# Nanobody design against a Flavobacterium lipocalin family protein

Target, a lipocalin family protein from Flavobacterium: MIPLESKWDLVKVGTVVDGVENLTDPPQNASGCRKDYLDLKLDNTATMGDYDSTISACALTETKGIYSRSHNDLTISISGTTQVSDIMNLTNKELKLKNKATGVISVYSR

Starting nanobody, numbered sequentially along the chain: QVQLVESGGGLVQVGGSLRLSCVVSGSSLRGALLGWYRQAPGKRREMVADINSEGTTNYAGSVKGRFTISRDNAKKTSYLQMNNVKPEDTGVYYCRLNVLVKYWGQGTQVTVSS

A model of the two together, with the target as the first chain:
Amino acid sequence: MIPLESKWDLVKVGTVVDGVENLTDPPQNASGCRKDYLDLKLDNTATMGDYDSTISACALTETKGIYSRSHNDLTISISGTTQVSDIMNLTNKELKLKNKATGVISVYSR
Amino acid sequence: QVQLVESGGGLVQVGGSLRLSCVVSGSSLRGALLGWYRQAPGKRREMVADINSEGTTNYAGSVKGRFTISRDNAKKTSYLQMNNVKPEDTGVYYCRLNVLVKYWGQGTQVTVSS
């Protein structure tokens, strides 16, 4: 069984263009800072970590909310918004999500 | 590819008004949290305002009552109406799109002069 619950580092982002994924390094991951992350805990809390690329100290801002999973649908509610994603891939090393409303693909690693 | 492009910055006199726009391409705004942040020289980037998909707004105390954030989901656009501007409002203004992953615009300069 592949656990979903983990701290997941953001490694790629993108969209689908003409049926093909167009993934790039995330611009939000600042050079010299740790990667932004999504932390999914066993108690159904979700934390998003944002390392600020404009601050020399790589200041971390965390926002907290909840998540739930139904089959390959992952619902995350943080900061007053709710996003439903398809879990496109889940392995011991990778979590790949496609936001159902926006089509944005996020690839995380652990 | 998601891109955010700010516009509407420039020079404005103390007490004046200015409207900033941020056009999002490569994504819809459904379910998204939209924000405006600013950075003055030598200071940290700070939140100015945000607005969620239901229209609920939050403002930094320093701008409450003077600035209004809004969104037009059909045009994929976020707006920041800046009224009664003060010298301390000078800085680079950035829009932000939050769809679990955060995207930033390039910034637009606002300079408040006496």
């Amino acid at each position: 069984m592949i656990p979903l619950e983990s701290k997941w580092d953001l490694v790629k982002v993108g969209t689908v263009v003409d049926g093909v994924e167009n993934l790039t390094d995330p611009p939000q991951n600042a050079s010299g800072c740790r990667k932004d992350y999504l932390d999914l805990k066993l108690d159904n809390t979700a934390t998003m970590g944002d390392y600020d690329s404009t601050i020399s100290a790589c200041a971390l801002t965390e926002t907290k909310g909840i998540y739930s999973r139904s089959h390959n649908d992952l619902t995350i509610s943080i900061s007053g918004t709710t996003q439903v994603s398809d879990i496109m891939n889940l392995t011991n090393k990778e979590l790949k999500l496609k936001n159902k409303a926006t089509g944005v693909i996020s690839v995380y690693s652990r | 590819q998601v891109q955010l492009v700010e516009s509407g910055g420039g020079l404005v006199q103390v007490g004046g008004s200015l409207r900033l726009s941020c056009v999002v391409s490569g994504s819809s705004l459904r379910g998204a949290l939209l924000g405006w942040y600013r950075q003055a020289p030598g200071k940290r980037r700070e939140m100015v305002a945000d607005i969620n998909s239901e229209g609920t707004t939050n403002y930094a105390g320093s701008v409450k009552g003077r600035f209004t954030i809004s969104r037009d989901n059909a045009k994929k656009t976020s707006y920041l109406q800046m009224n009664n501007v003060k010298p301390e409002d000078t800085g680079v203004y950035y829009c932000r799109l939050n769809v679990l992953v955060k995207y930033w615009g390039q910034g637009t300069q606002v300079t408040v002069s006496s």

All structures and binding outcomes described here were computed, and none came from experiment.

## 1. Leu100Val

The Leu100Val edit in the nanobody's CDR3 was predicted to be damaging. Leucine had rested against Met48, Ile76 and Gln83 on the target's strands, whereas the valine mutant could not be placed reliably on the target. Valine is also hydrophobic, but it is shorter and branches next to the backbone, so it may have failed to reach this patch. The starting design remained the parent sequence.

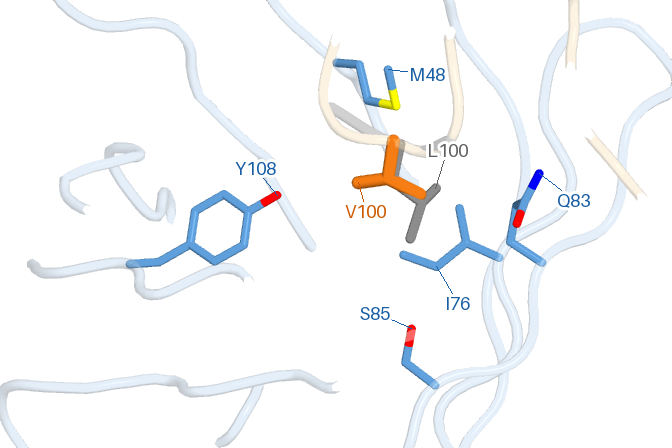
Leu100Val beside target Met48, Ile76 and Gln83, with the old side chain in gray, the new one in orange and target residues in blue. Here and below, any dashes link polar atoms that lie close in one sampled model; the text counts only contacts that most of the models share.

## 2. Ser27Tyr and Ser28Asn

With Ser27Tyr and Ser28Asn together in CDR1, the mutant ranked worse and was dropped. Ser27 had grazed target Thr102 and Val104, and Ser28 had made a hydrogen bond to the backbone of target Ala101. No dependable binding pose emerged afterward. Larger side chains may have crowded the loop, although either edit could have been responsible.

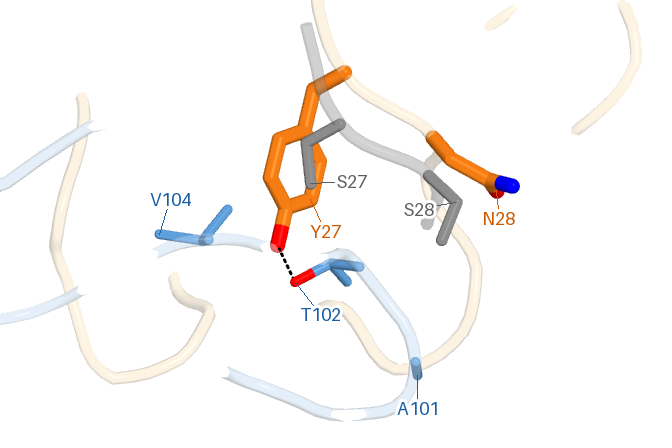
Ser27Tyr and Ser28Asn near target Ala101, Thr102 and Val104.

## 3. Ser28Leu

Ser28Leu, in CDR1, was predicted to be tolerated, ranking about level with the parent sequence. Lacking a hydroxyl, leucine gave up the hydrogen bond to target Ala101 and only brushed that residue and Thr102. The nanobody's Gly31 also lost its backbone hydrogen bond to target Thr81, while its Lys102 gained a salt bridge with target Asp50. The serine's bond therefore seemed dispensable, or its loss was offset. The edit was not kept.

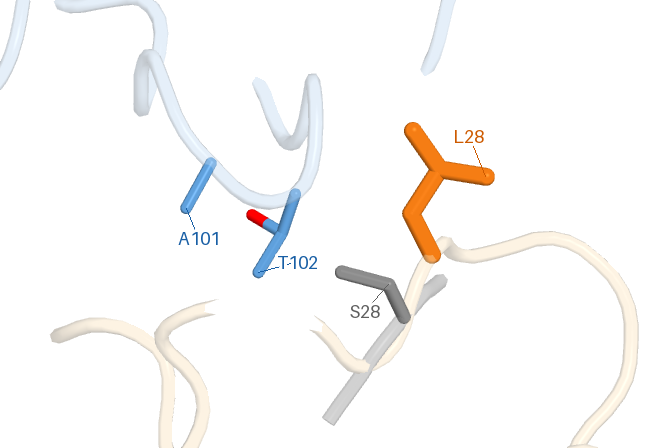
Ser28Leu next to target Ala101 and Thr102.

## 4. Val101Glu

Predicted binding was weaker with Val101Glu in CDR3. Valine had nestled against Leu10 and Val13, hydrophobic residues on the target's strands, and with glutamate the modelled complex became uncertain. A carboxylate is costly to remove from water, and these nonpolar neighbors could probably offer it little in return. Valine stayed.

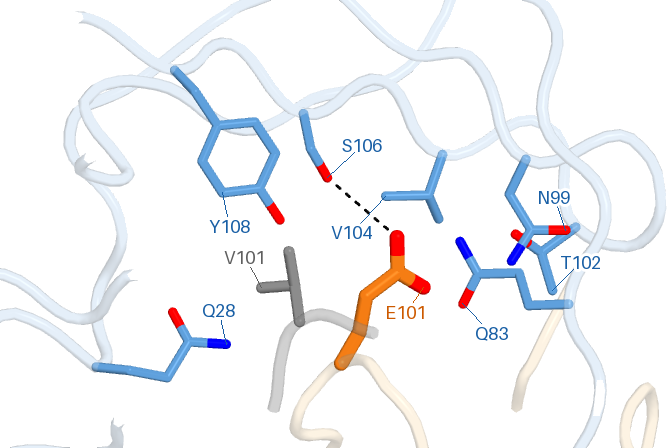
Val101Glu with target Gln28, Val104, Ser106 and Tyr108 among the surrounding residues.

## 5. Ser27Arg

The CDR1 edit Ser27Arg was expected to hurt. The small, neutral serine had made only glancing contact with target Thr102 and Val104, yet replacing it left no trustworthy pose. Arginine's length and charge may have suited this uncharged spot poorly, or the serine may have helped to shape CDR1. The parent sequence was unchanged.

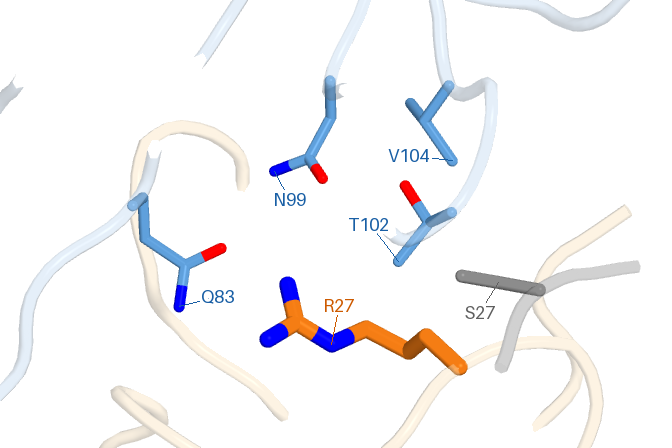
Ser27Arg near target Gln83, Asn99, Thr102 and Val104.

## 6. Tyr103Phe

Tyr103Phe, in CDR3, was predicted to be advantageous and was carried forward. Tyrosine had lain against target Val13 and Val104, and phenylalanine kept the Val104 contact in this model. Removing the hydroxyl plausibly made the ring a better match for a hydrophobic surface. The contacts alone did not explain the gain, since the mutant also lost the hydrogen bonds from its Ser28 to target Ala101 and from its Lys102 backbone to target Gln28.

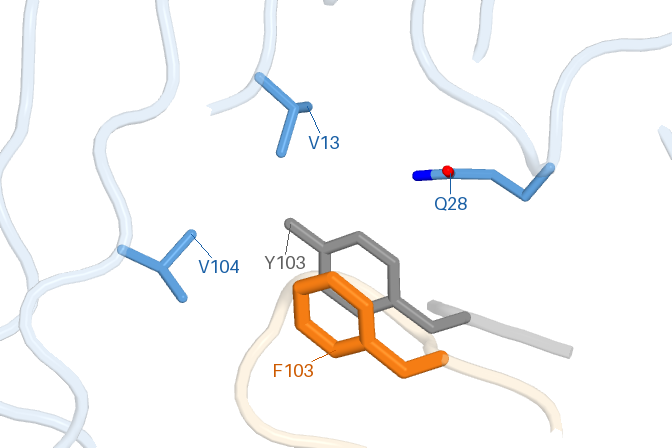
Tyr103Phe alongside target Val13, Gln28 and Val104.

## 7. Lys102His

Predicted affinity increased sharply with Lys102His in CDR3, and this mutant became the parent sequence. Lysine had leaned against target Asp50. Histidine instead lay against Gln28, in a target loop, and the backbone hydrogen bond from position 102 to Gln28 returned. A compact, flat and largely neutral ring may fit against a glutamine better than a long, flexible, charged chain does.

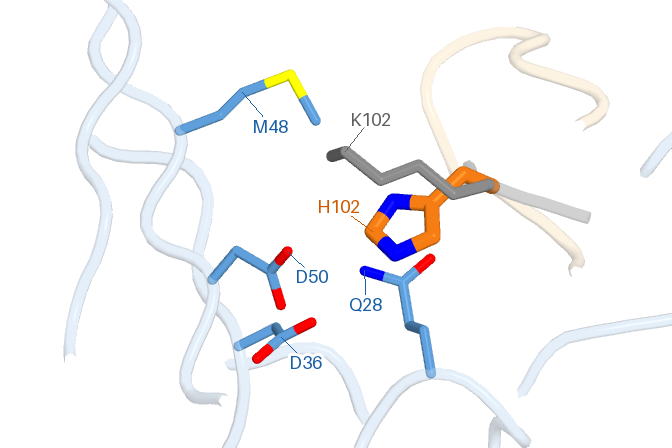
Lys102His among target Gln28, Asp36, Met48 and Asp50.

## 8. Gly26Tyr and Val99Leu

The mutant combining Gly26Tyr in CDR1 with Val99Leu in CDR3 ranked far worse and was set aside. Gly26 had only skimmed target Thr15. Val99 had been more engaged, contacting target Thr102 and Val104 and making a backbone hydrogen bond to target Asn99. The mutant had no well-defined position on the target. Added bulk at either site might have disturbed the fit, but the two effects could not be separated.

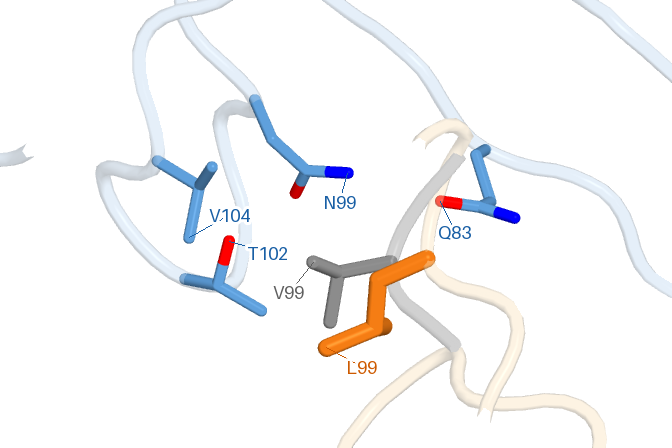
Val99Leu beside target Gln83, Asn99, Thr102 and Val104.

## 9. Ser27His

Ser27His, in CDR1, was predicted to be severely damaging. The serine's light contact with target Thr102 and Val104 gave way to a complex that could not be modelled with confidence. Tyrosine (in a paired edit), arginine and histidine had now all had this effect. Their shared feature is size, which suggested that the position had little room or that the loop's shape depended on a small residue. Serine was retained.

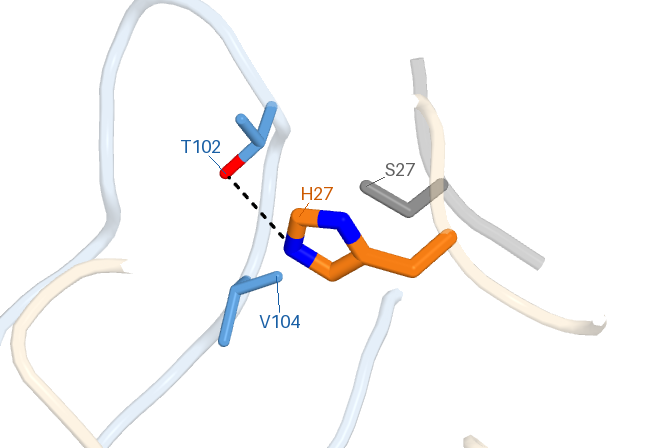
Ser27His close to target Thr102 and Val104.

## 10. Val101Ile

With Val101Ile in CDR3, predicted affinity decreased. Valine had contacted target Leu10 and Val13, while isoleucine kept Leu10, lost Val13 and reached target Gln28 and Ser106. The extra carbon apparently shifted the side chain toward more polar neighbors. Hydrophobic character alone thus seemed insufficient at a site where shape also mattered, and the edit was discarded.

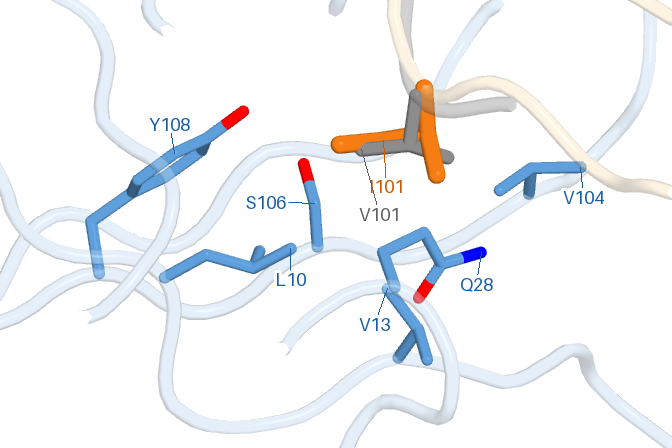
Val101Ile surrounded by target Leu10, Val13, Gln28 and Ser106.

## 11. Leu33Ile

Leu33Ile, in CDR1, ranked worse than the parent sequence and was not adopted. Leucine had made marginal contact with target Ser79 and Thr81, and isoleucine sat more firmly against Thr81. That closer contact did not account for the decline. One possibility is that branching next to the backbone suited the nanobody's local structure less well.

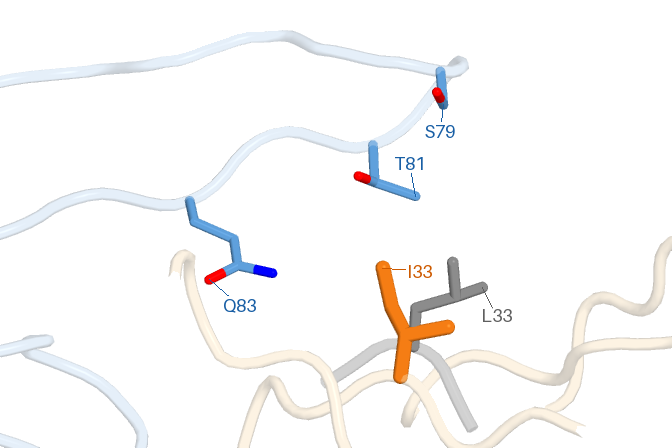
Leu33Ile near target Ser79, Thr81 and Gln83.

## 12. His102Asn

The His102Asn edit in CDR3 was expected to hurt. Asparagine kept the backbone hydrogen bond to target Gln28 and added a hydrogen bond to target Asp50, but it no longer lay against Gln28 as histidine had.

The wider interface also rearranged. The nanobody's Arg45 gained a salt bridge with target Asp52, and its Asn98 hydrogen-bonded to target Gln83, while its Gly31 and Leu100 lost their contacts with Gln83. The new polar interactions apparently did not make up for what was lost, and histidine stayed.

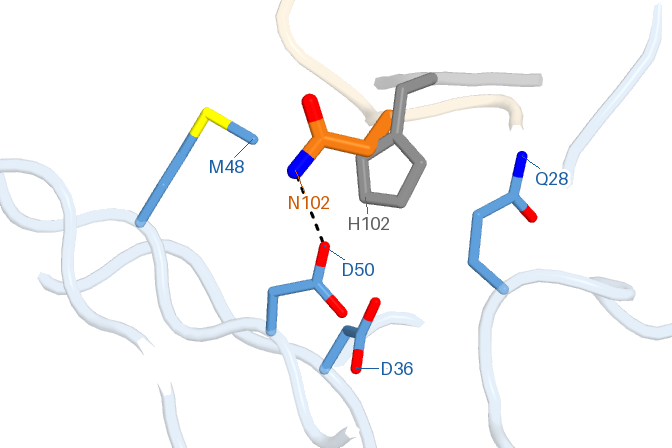
His102Asn among target Gln28, Asp36, Met48 and Asp50.

## 13. Gly26Leu and Thr56Ile

Predicted binding was stronger with Gly26Leu in CDR1 and Thr56Ile in CDR2, and both edits entered the parent sequence. Where glycine had hardly reached target Thr15, leucine settled against target Thr102 and Val104, extending the nonpolar contact in an area also used by CDR3. Position 56 had no consistent contact with the target before or after, and the nanobody's Leu100 lost touch with target Gln83. The new leucine contact offered a plausible explanation, but neither edit was tried alone, so the credit belonged to the pair.

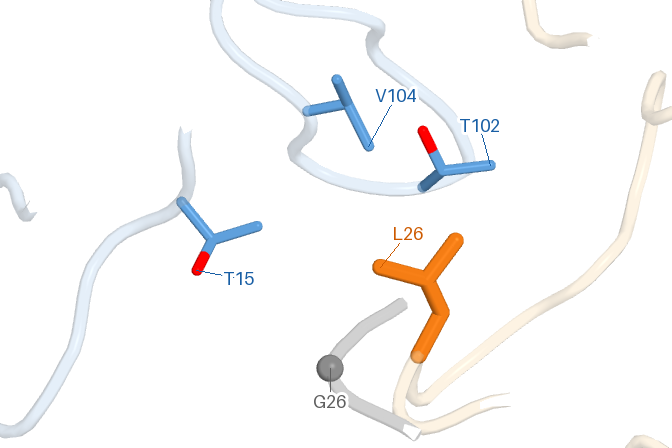
Gly26Leu with target Thr15, Thr102 and Val104.

## 14. Leu26Phe and His102Arg

Together, Leu26Phe in CDR1 and His102Arg in CDR3 were predicted to be highly damaging. Phenylalanine met the same target residues as leucine, Thr102 and Val104. Arginine still lay against target Gln28 but lost the backbone hydrogen bond to it, instead forming salt bridges with target Asp36 and Asp50 and a hydrogen bond to the backbone of target Tyr51. The nanobody's Arg96 also paired with Asp50.

Meanwhile, nanobody Val99 came away from target Val104, and nanobody Phe103 from target Val13, which it contacted in the parent sequence. CDR3 may have traded hydrophobic contact for less valuable charge pairs, although the blame could not be assigned to one edit. Neither was kept.

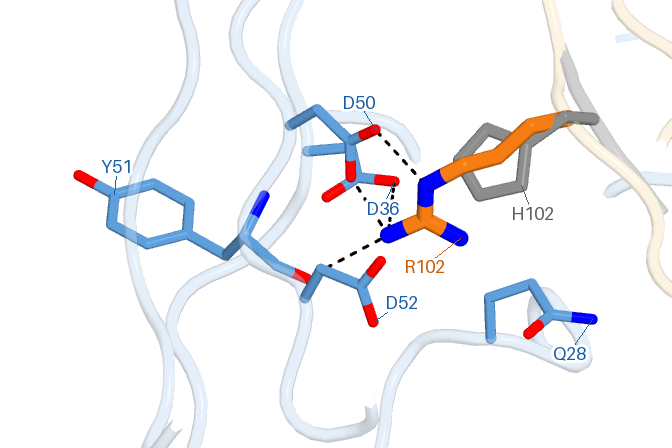
His102Arg beside target Gln28, Asp36, Asp50 and Tyr51.

## 15. Glu54Arg

The charge reversal Glu54Arg, in CDR2, ranked worse. Glutamate had made no lasting contact with the target. Arginine reached the backbone of target Gly80 with a hydrogen bond, and the nanobody's Leu100 regained contact with target Gln83. These gains left the outcome unexplained, though a bond made by a long, flexible side chain at the edge of an interface is often worth little. The parent sequence kept its glutamate.

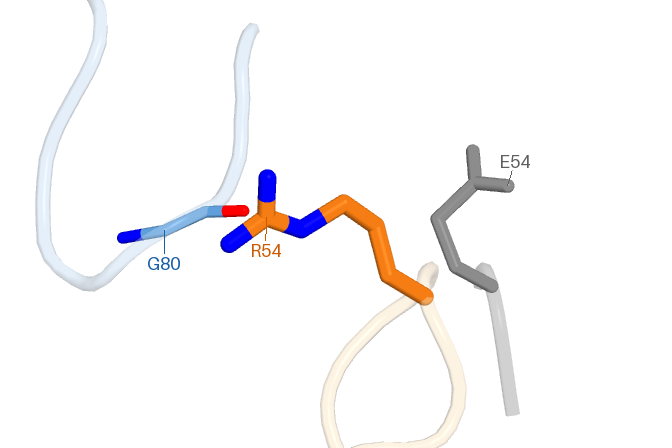
Glu54Arg next to target Gly80.

## 16. His102Lys

Restoring the original CDR3 residue through His102Lys made predicted binding much weaker. Like histidine, lysine lay against target Gln28 and made the backbone hydrogen bond to it. It also contacted target Asp50 and formed a salt bridge there.

The contacts therefore did not explain the drop, but the result mirrored the earlier gain from Lys102His. Since the backbone bond survived, histidine's advantage probably came from the ring itself, perhaps through its shape or a lower cost of leaving water. Histidine was retained.

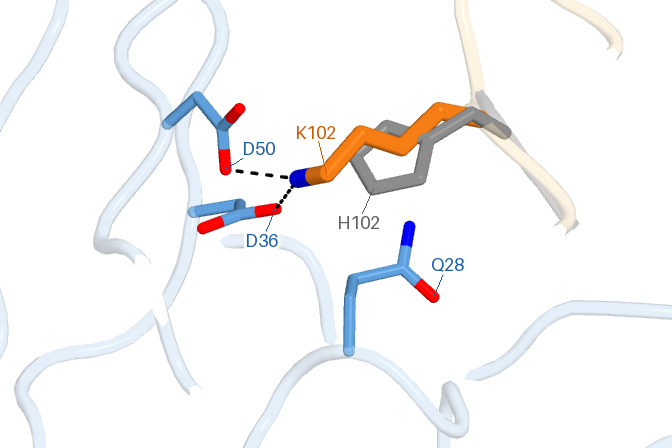
His102Lys near target Gln28, Asp36 and Asp50.

## 17. Val101Asp

Predicted affinity decreased steeply with Val101Asp in CDR3, and the edit was rejected. The valine's contacts with target Leu10 and Val13 were replaced by an unresolved binding pose. Aspartate is close to valine in size, so charge was a likelier cause than bulk. Along with the glutamate and isoleucine mutants, this pointed to a site that needed a small nonpolar side chain.

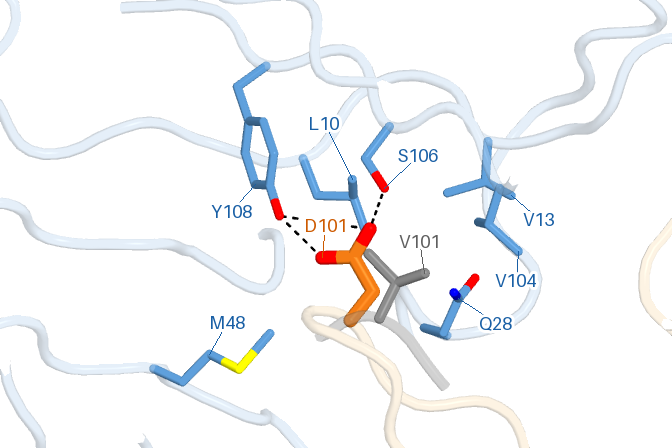
Val101Asp with nearby target residues including Leu10, Val13 and Val104.

## 18. Arg30Ile and Gly31Ser

The CDR1 pair Arg30Ile and Gly31Ser was expected to hurt considerably. Arginine had lightly touched target Ala101 and Thr102, and isoleucine sat more closely against Ala101. Glycine's backbone hydrogen bond to target Gln83 disappeared, leaving serine with only faint contacts to target Thr81, Thr82, Gln83, Asn99 and Ala101. The nanobody's His102 gained contact with target Asp50.

Glycine may have allowed a close approach or a backbone shape that serine could not match, but the edits were not tested separately. Both were dropped.

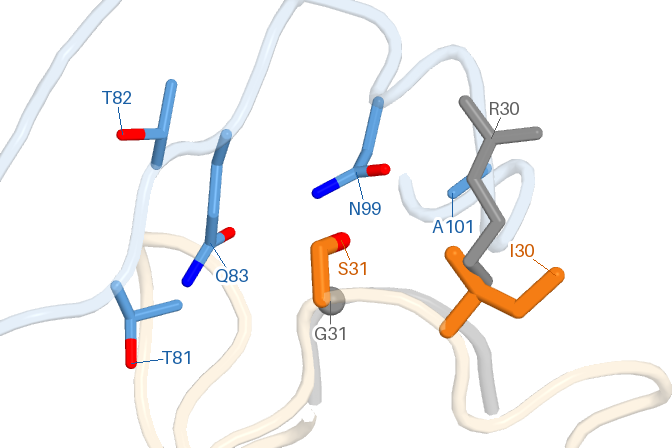
Arg30Ile and Gly31Ser near target Thr81, Thr82, Gln83, Asn99 and Ala101.

## The final design

The best design overall was mutant 13, carrying Gly26Leu, Thr56Ile, Lys102His and Tyr103Phe. It ranked far better than the starting nanobody, and its interface was predicted with moderate confidence.

Final sequence: QVQLVESGGGLVQVGGSLRLSCVVSLSSLRGALLGWYRQAPGKRREMVADINSEGITNYAGSVKGRFTISRDNAKKTSYLQMNNVKPEDTGVYYCRLNVLVHFWGQGTQVTVSS

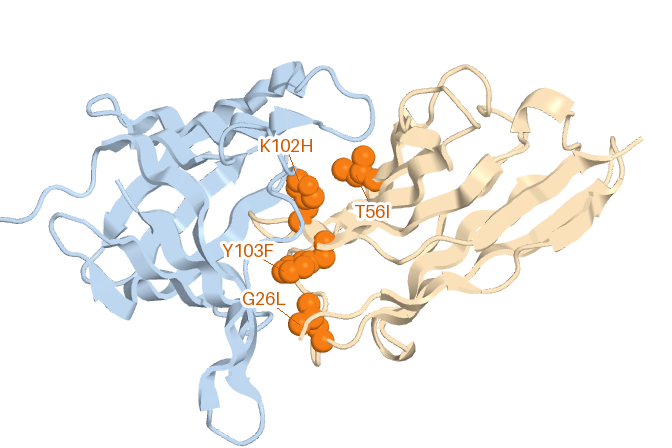
The final complex, with the target in pale blue, the nanobody in pale orange and the side chains that differ from the start as orange spheres.

## What the target wants from a binder

The predictions favored an interface carried by nanobody positions 99 to 103 in CDR3, mostly through hydrophobic side chains laid against the target's strands. Val99 met target Val104, Leu100 reached target Ile76, Val101 fitted against target Leu10 and Val13, and Phe103 covered target Val13 and Val104. Exact shape appeared to matter, with leucine preferred to valine at 100, valine to isoleucine at 101, and phenylalanine to tyrosine at 103. At 102, histidine against target Gln28 was the best residue tried.

In CDR1, the models favored keeping the small Ser27 and, more tentatively, Gly31 with its backbone bond to target Gln83. Leu26 added contact with target Thr102 and Val104, although its predicted benefit was seen only together with Ile56. Position 28 accepted leucine. In the framework, Gln1 made a backbone hydrogen bond to target Thr15 and Arg44 lay against target Ile55, but neither was varied.

The predictions argued against acidic residues at 101, large side chains at 27, and replacing His102 to pair with the target's Asp36 or Asp50. Added salt bridges and hydrogen bonds repeatedly appeared in mutants that ranked worse, so the modelled target seemed to reward a close, largely uncharged fit more than extra polar contacts.